# Nanobody variants against a translation initiation factor

The target was a translation initiation factor from Gammaproteobacteria.

Target sequence: MPKETRLVYSTESGRFRSDSASSHPVNPDDSVCRVRRETKGRGGKEATVVWDVPGGEAELKSLGKAIKQRLGTGGSVKDGQIVIQGDHVEPILSFLKDKGFQAKKAGG

Starting nanobody, numbered sequentially along the chain: QLQLVESGGGLVQAGGSLRLSCTASGSSFVMGWFRQGPGKEREFVAVIAVISGRTYYVDSVKGRFTISRDNAKNTLYLQMNSLKSEDTAVYYCAADSPADIDVDYWGKGTRVTVSS

Modelled complex:
Amino acid sequence: MPKETRLVYSTESGRFRSDSASSHPVNPDDSVCRVRRETKGRGGKEATVVWDVPGGEAELKSLGKAIKQRLGTGGSVKDGQIVIQGDHVEPILSFLKDKGFQAKKAGG
Amino acid sequence: QLQLVESGGGLVQAGGSLRLSCTASGSSFVMGWFRQGPGKEREFVAVIAVISGRTYYVDSVKGRFTISRDNAKNTLYLQMNSLKSEDTAVYYCAADSPADIDVDYWGKGTRVTVSS
Repeated sequence: MPKETRLVYSTESGRFRSDSASSHPVNPDDSVCRVRRETKGRGGKEATVVWDVPGGEAELKSLGKAIKQRLGTGGSVKDGQIVIQGDHVEPILSFLKDKGFQAKKAGG
Repeated sequence: QLQLVESGGGLVQAGGSLRLSCTASGSSFVMGWFRQGPGKEREFVAVIAVISGRTYYVDSVKGRFTISRDNAKNTLYLQMNSLKSEDTAVYYCAADSPADIDVDYWGKGTRVTVSS
């Protein structure tokens, strides 16, 4: 049995790192998700917040559930934001890119 | 379990056009088309990110094929123009599911034959 081809948003056998090679479709649908670690007012507990996600509330809830499943952690979706327990900035960035979103780490 | 049903394959003359459809039983984050020609391995054709709308194509089909999706019908399309004999293949619809993000689902395929 040959290995299955994995379906990801990618350009090379399902695995394309194209930070320079991707065509740059400049249009209004090319929004960038933002991801930030947040610790303020949480007694040392960390969360990772995702916002500016395109789509509606149903899609956002579905995305939040998928992120929780991938990371094995808790979280919620509220007010157009996904809030994930713990510091998961890098895995969430990677997941969003695999699902065809542009995503950036936000604010420092 | 996500189910995918392709349709629209058939016999078409070189230079002609054909539109493939794939109806999905549920939601996806990523959907795409793959194809397998005679004696060849399955290869990537095109992909769409459902929520963002971003698309990507293998170089050999750019400018000739267009992937698109009707969100209300959960239906994926592949518009194939300027068809060539090397486009002859079984075309497979593929998708992920939010409920099972590490599993890719595949249709049974629809055959496209391009004659000269």

All structures and effects described here were computed by a predictive model rather than measured.

## Ile51Gln

The binder replacement Ile51Gln was predicted to be very harmful. Isoleucine had rested against the target's Pro54, Glu59 and Phe101, and the mutant could not be placed reliably. A polar amide probably suited the proline and phenylalanine rings poorly. The starting design remained the baseline.

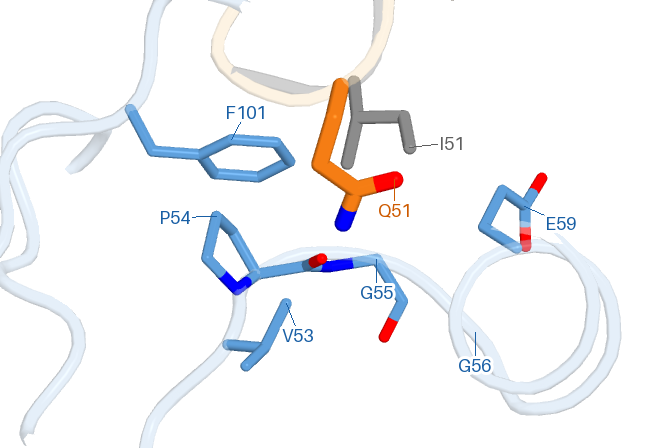
Ile51Gln overlaid on the earlier pose, with the old side chain gray, the new one orange and target residues, including Pro54, Glu59 and Phe101, blue. Here and below, any dashes link polar atoms that lie close in one sampled model; the discussion ignores those that don't recur across predictions.

## Tyr56Gln and Ala94Asp

Together, Tyr56Gln and Ala94Asp gave a much poorer predicted binder, with no dependable pose. Tyr56 had only grazed the target's Tyr9 and Phe16, and Ala94 its Leu7. Such faint contacts did not explain the loss, although a charge at a normally inward-facing framework position may have disturbed the nanobody itself.

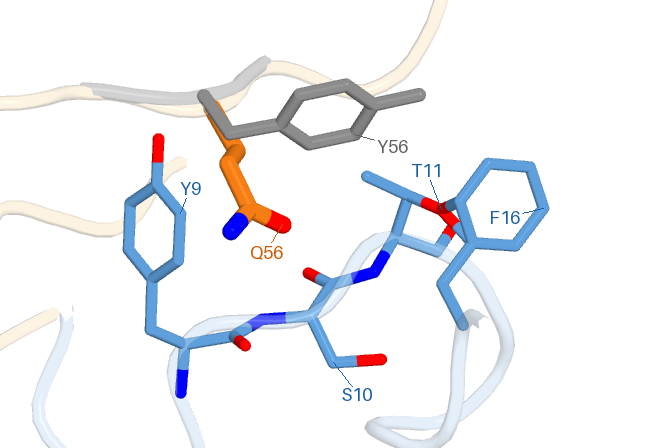
Tyr56Gln overlaid on the earlier pose, near target Tyr9, Thr11 and Phe16.

## Asp100Ser and Val103Phe

Asp100Ser with Val103Phe was expected to enhance affinity, and this mutant became the baseline. Asp100 had brushed target Gln69, whereas Ser100 formed a backbone hydrogen bond to target Lys99, as did binder Ser97 and Pro98 in the shifted pose. Binder Ala49 gained target Phe16, Arg54 lost its bond to target Gly100, and Ile101 left target Ala66 and Arg70. Position 103 made no persistent contact before or after, but neither replacement could be credited alone.

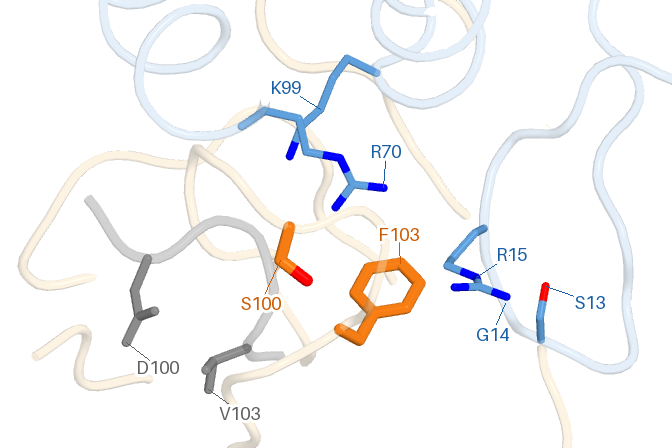
Asp100Ser and Val103Phe with target Arg15, Arg70 and Lys99, the old binder overlaid on the new pose.

## Ala99Tyr

Ala99Tyr was expected to reduce affinity sharply. Alanine had fitted against target Gln69 and Arg70, with a backbone hydrogen bond to the latter. The mutant had no convincing placement, suggesting that a large ring could not be accommodated so near this helix.

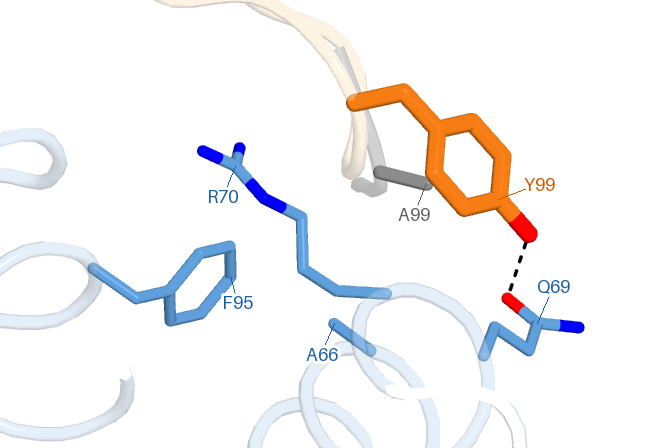
Ala99Tyr beside target Ala66, Gln69, Arg70 and Phe95.

## Ala49Gly

The Ala49Gly mutant was a far poorer predicted binder. Alanine had touched target Phe16 and Gly100, and without its methyl group the pose became uncertain. Lost packing or greater backbone flexibility may have been responsible in this baseline.

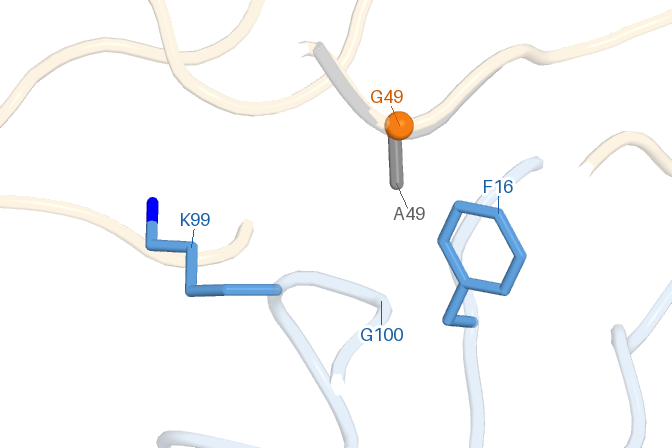
Ala49Gly overlaid on the earlier pose, near target Phe16, Lys99 and Gly100.

## Asp96Asn

Asp96Asn was predicted to be severely harmful. Aspartate had formed a salt bridge with target Lys99, and the mutant yielded no reliable complex. Because asparagine has nearly the same shape but is neutral, the comparison pointed to a need for the negative charge.

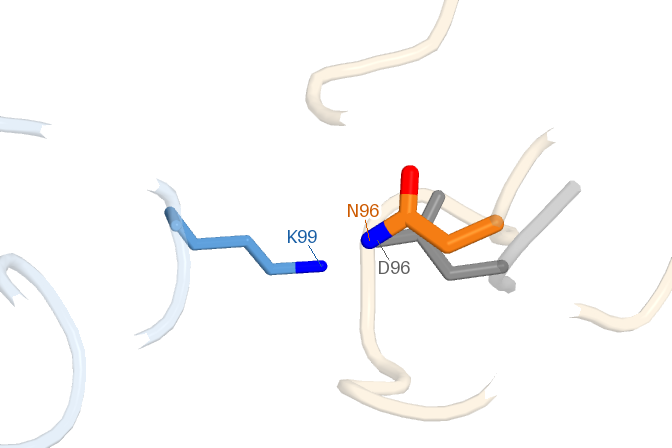
Asp96Asn beside target Lys99.

## Ile51Leu and Ala99Tyr

A large reduction in affinity was expected from Ile51Leu with Ala99Tyr. Ile51 had met target Pro54, Glu59 and Phe101, and Ala99 target Gln69 and Arg70, but the new contacts could not be assigned. The tyrosine alone had been very damaging, so the effect of leucine remained unknown.

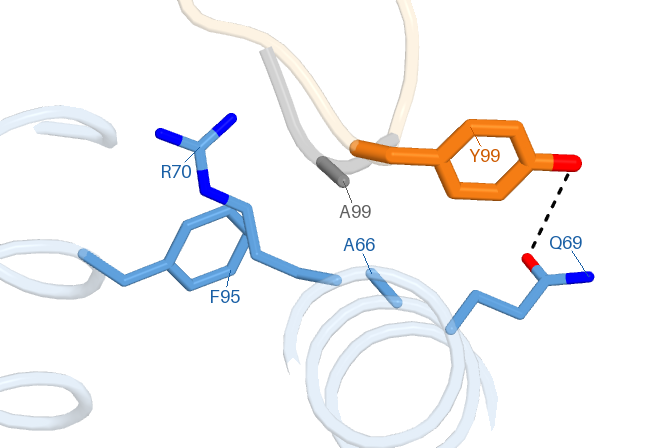
Ala99Tyr in the double mutant, with target Gln69, Arg70 and Phe95.

## Asp96Tyr and Phe103Met

Combining Asp96Tyr and Phe103Met produced a much poorer predicted binder of uncertain orientation. Phe103 had lacked a lasting target contact, while Asp96 had paired with target Lys99. Removal of that charge was the likelier cause, consistent with Asp96Asn.

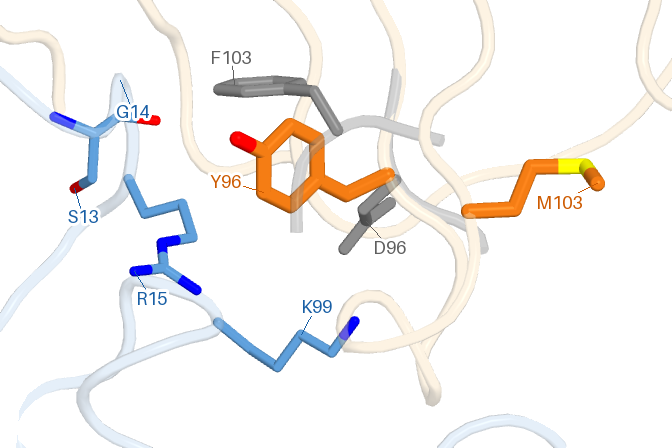
Asp96Tyr and Phe103Met overlaid on the earlier pose, with target Ser13, Gly14, Arg15 and Lys99.

## Ser52Thr

Ser52Thr was predicted to be helpful and was carried forward. Threonine preserved serine's hydrogen bond to the backbone of target Gly100 and added packing against target Phe101. Its extra methyl group apparently supplied a nonpolar contact without sacrificing the polar one.

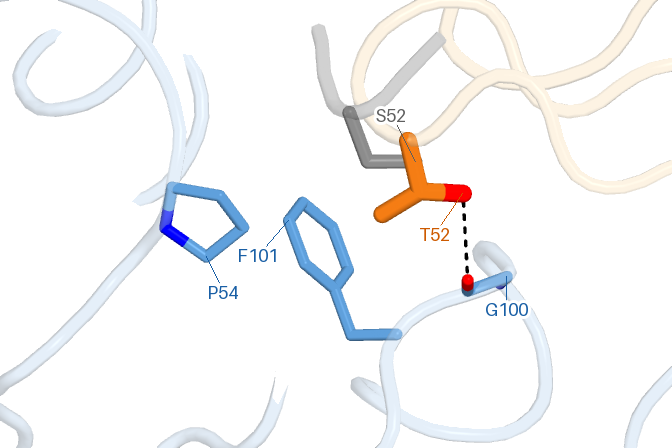
Ser52Thr beside target Pro54, Gly100 and Phe101.

## Val30Gln and Val47Gln

The pair Val30Gln and Val47Gln was expected to reduce affinity greatly. Both valines had lain against target Phe16, and neither glutamine did. Gln30 retained contact with target Lys99 and hydrogen-bonded to the backbone of target Asp98, while Gln47 only skimmed target Arg15. As the binder moved, its Phe44 took up contact with Phe16 and its Arg54 let go. The new interactions seemingly could not repay the lost nonpolar packing.

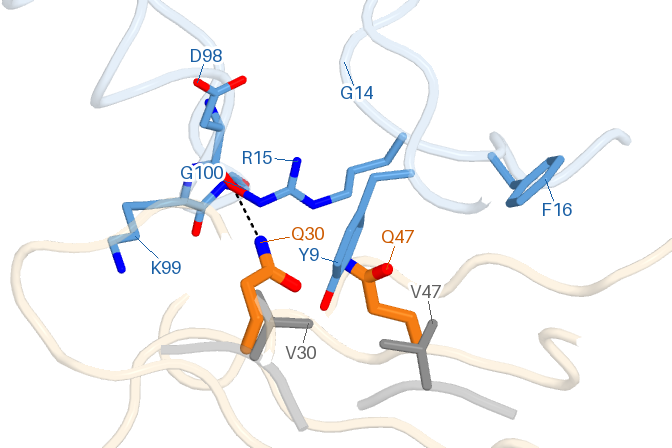
Val30Gln and Val47Gln with target Arg15, Phe16, Asp98 and Lys99.

## Thr52Leu and Ser97Gln

Thr52Leu with Ser97Gln was predicted to be harmful. Leu52 contacted target Ser31, Pro54 and Phe101 but had no hydroxyl to bond with Gly100. Gln97 kept the backbone bond to target Lys99. In the altered pose, binder Ile101 regained target Arg70 and Phe29 lost target Ala66. The missing hydroxyl was a plausible cause, though it was not isolated.

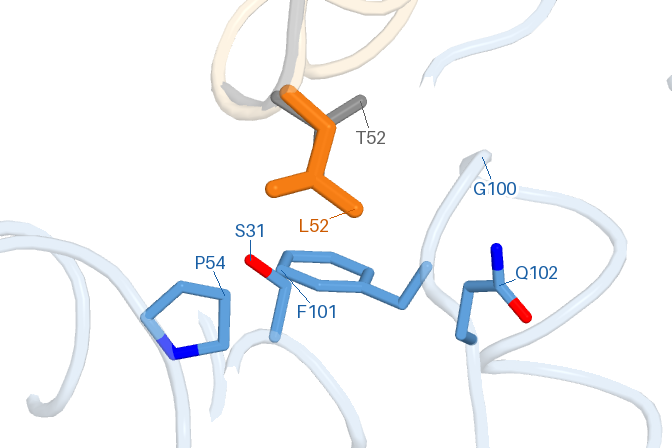
Thr52Leu among target Ser31, Pro54, Gly100 and Phe101.

## Phe29Ser and Val47Leu

The mutant carrying Phe29Ser and Val47Leu was a far poorer predicted binder and could not be positioned with confidence. Phe29 had spanned target Ser62, Leu63, Ala66 and Lys99, a surface that serine was probably too small and polar to cover. Enlarging Val47 beside target Phe16 may also have contributed.

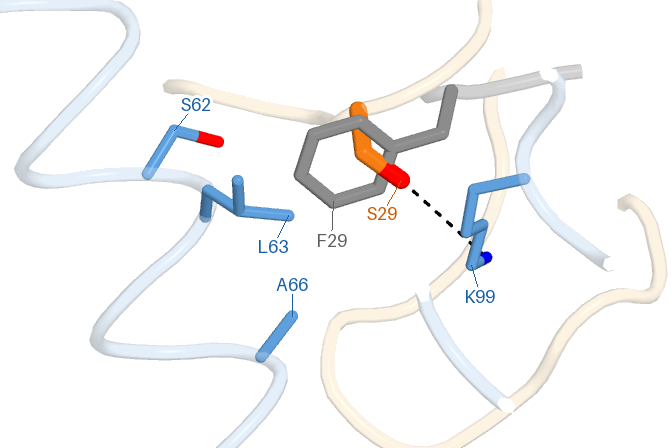
Phe29Ser facing target Ser62, Leu63, Ala66 and Lys99.

## Ala49Gly and Ala99Pro

Ala49Gly plus Ala99Pro was predicted to be very harmful, leaving no trustworthy pose. Glycine again removed the methyl group near target Phe16 and Gly100, which could have sufficed. Proline might also have distorted the backbone that bonded to target Arg70.

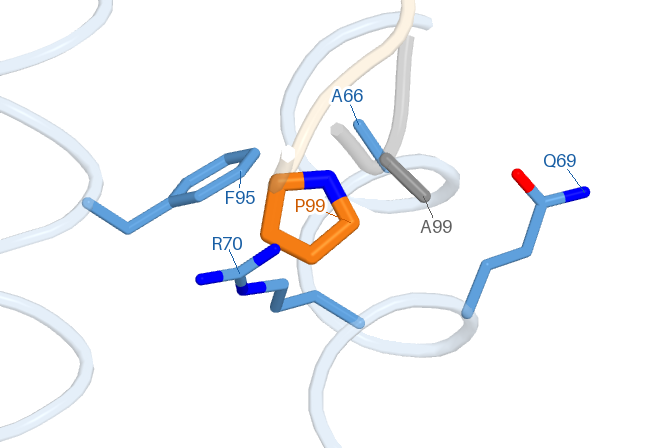
Ala99Pro overlaid on the earlier pose, near target Gln69 and Arg70.

## Phe29Ala

Phe29Ala was expected to reduce affinity substantially. Alanine still reached target Lys99 but lost Ser62, Leu63 and Ala66, and the displaced binder's Ile51 parted from target Pro54. This single replacement suggested that the ring's bulk was needed to bridge the target's helices.

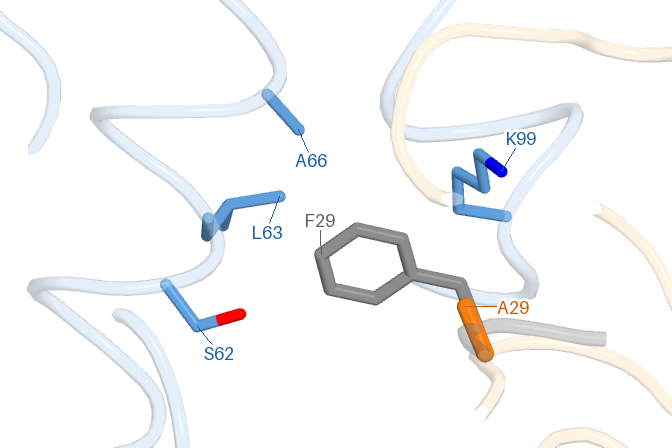
Phe29Ala facing target Ser62, Leu63, Ala66 and Lys99.

## Asp104Glu

Asp104Glu was predicted to be harmless but offered no clear gain, so the baseline stood. Aspartate had formed a salt bridge with target Arg6 in the starting design, yet scarcely reached it in this baseline. Glutamate found no consistent partner as the pose moved, suggesting that the position had become peripheral.

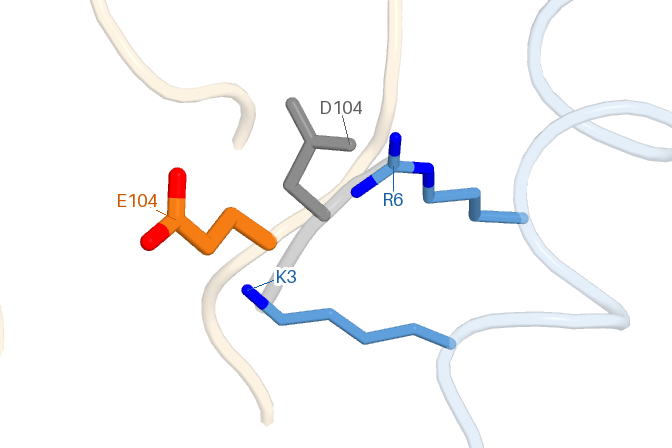
Asp104Glu near target Lys3 and Arg6.

## Tyr56Trp

Tyr56Trp gave a better predicted binder and entered the baseline. Tyrosine had contacted target Thr11 and Phe16, whereas tryptophan engaged only Phe16. The pose adjusted, separating binder Ile51 from target Pro54 and binder Arg54 from Phe16. The broader indole may have covered Phe16 more effectively, but the contacts alone did not explain the gain.

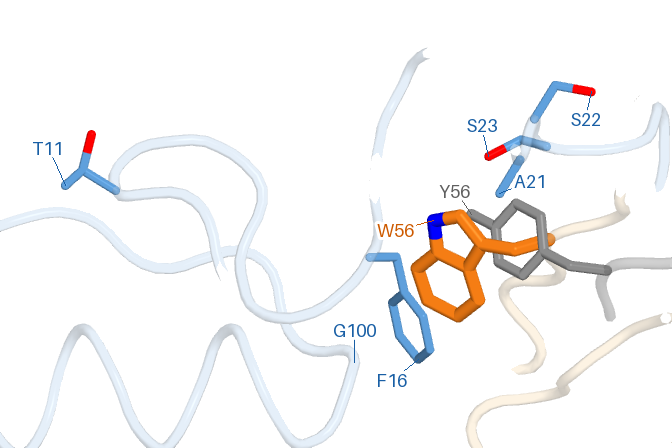
Tyr56Trp near target Thr11, Phe16, Ser22 and Ser23.

## Ala49Gly and Ile101Pro

Ala49Gly with Ile101Pro was expected to leave affinity about unchanged, and the pair was not retained. Gly49 lost contact with target Gly100. Pro101 kept isoleucine's contact with target Asp98, adding packing on target Arg70 and a backbone hydrogen bond to target Arg6, while binder Arg54 reached target Gln102 in a shifted pose. These gains may have offset the glycine, or Ala49 may have mattered less once it no longer touched target Phe16.

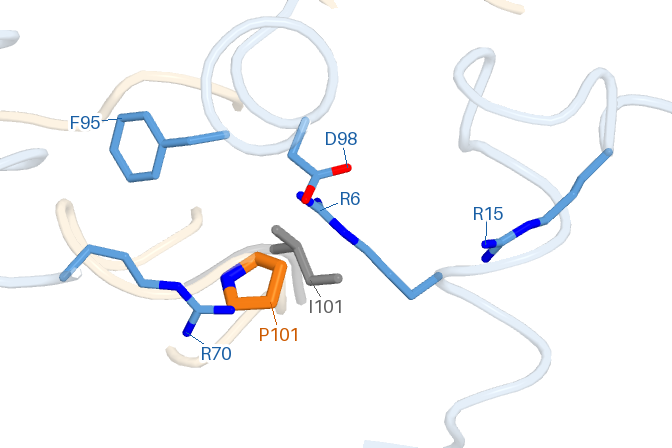
Ile101Pro among target Arg6, Arg70, Phe95 and Asp98.

## Phe29Glu and Thr55Asn

Phe29Glu with Thr55Asn was predicted to be highly harmful, and no credible pose emerged. Thr55 had made only glancing contact with target Ser23 and His24. The likelier cause was the exchange of Phe29's ring for a charge beside the target's nonpolar Leu63 and Ala66.

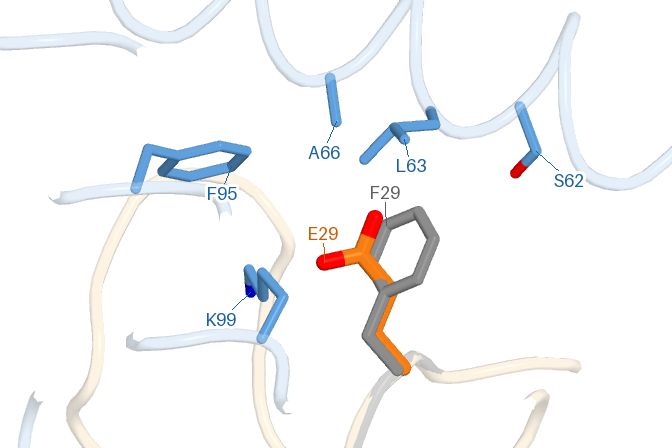
Phe29Glu overlaid on the earlier pose, facing target Ser62, Leu63, Ala66 and Lys99.

## Ser52Thr, Tyr56Trp, Asp100Ser and Val103Phe together

The best design carried these four replacements. It was a far better predicted binder than the start, with an interface modelled at moderate confidence.

Final sequence: QLQLVESGGGLVQAGGSLRLSCTASGSSFVMGWFRQGPGKEREFVAVIAVITGRTWYVDSVKGRFTISRDNAKNTLYLQMNSLKSEDTAVYYCAADSPASIDFDYWGKGTRVTVSS

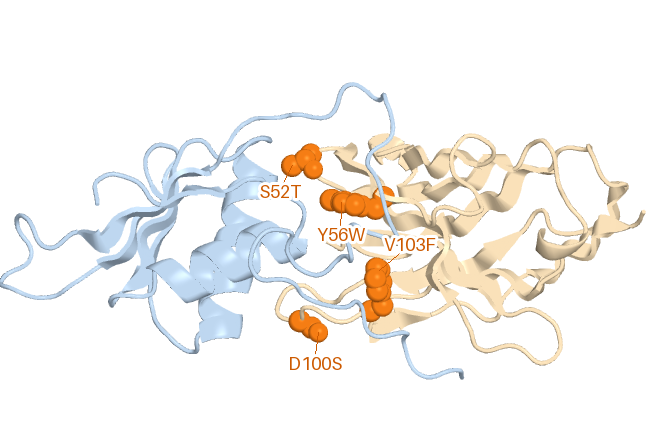
The final complex, with the target pale blue, the binder pale orange and side chains differing from the start as orange spheres.

The predictions favored a binder organized around target Lys99, with a negative charge at binder position 96 and backbone hydrogen bonds from Ser97, Pro98 and Ser100. They also favored a large nonpolar ring at 29 against target Leu63 and Ala66, tryptophan at 56 against target Phe16, and isoleucine at 51 against target Phe101. At 52, threonine served both that ring and the backbone of target Gly100.

Small alanines were preferred at binder positions 99 and 49, although glycine at 49 was tolerated in one combination. The predictions argued against neutralizing Asp96, shrinking Phe29, making Ile51 polar, putting a bulky ring at 99, or exchanging both Val30 and Val47 for polar side chains.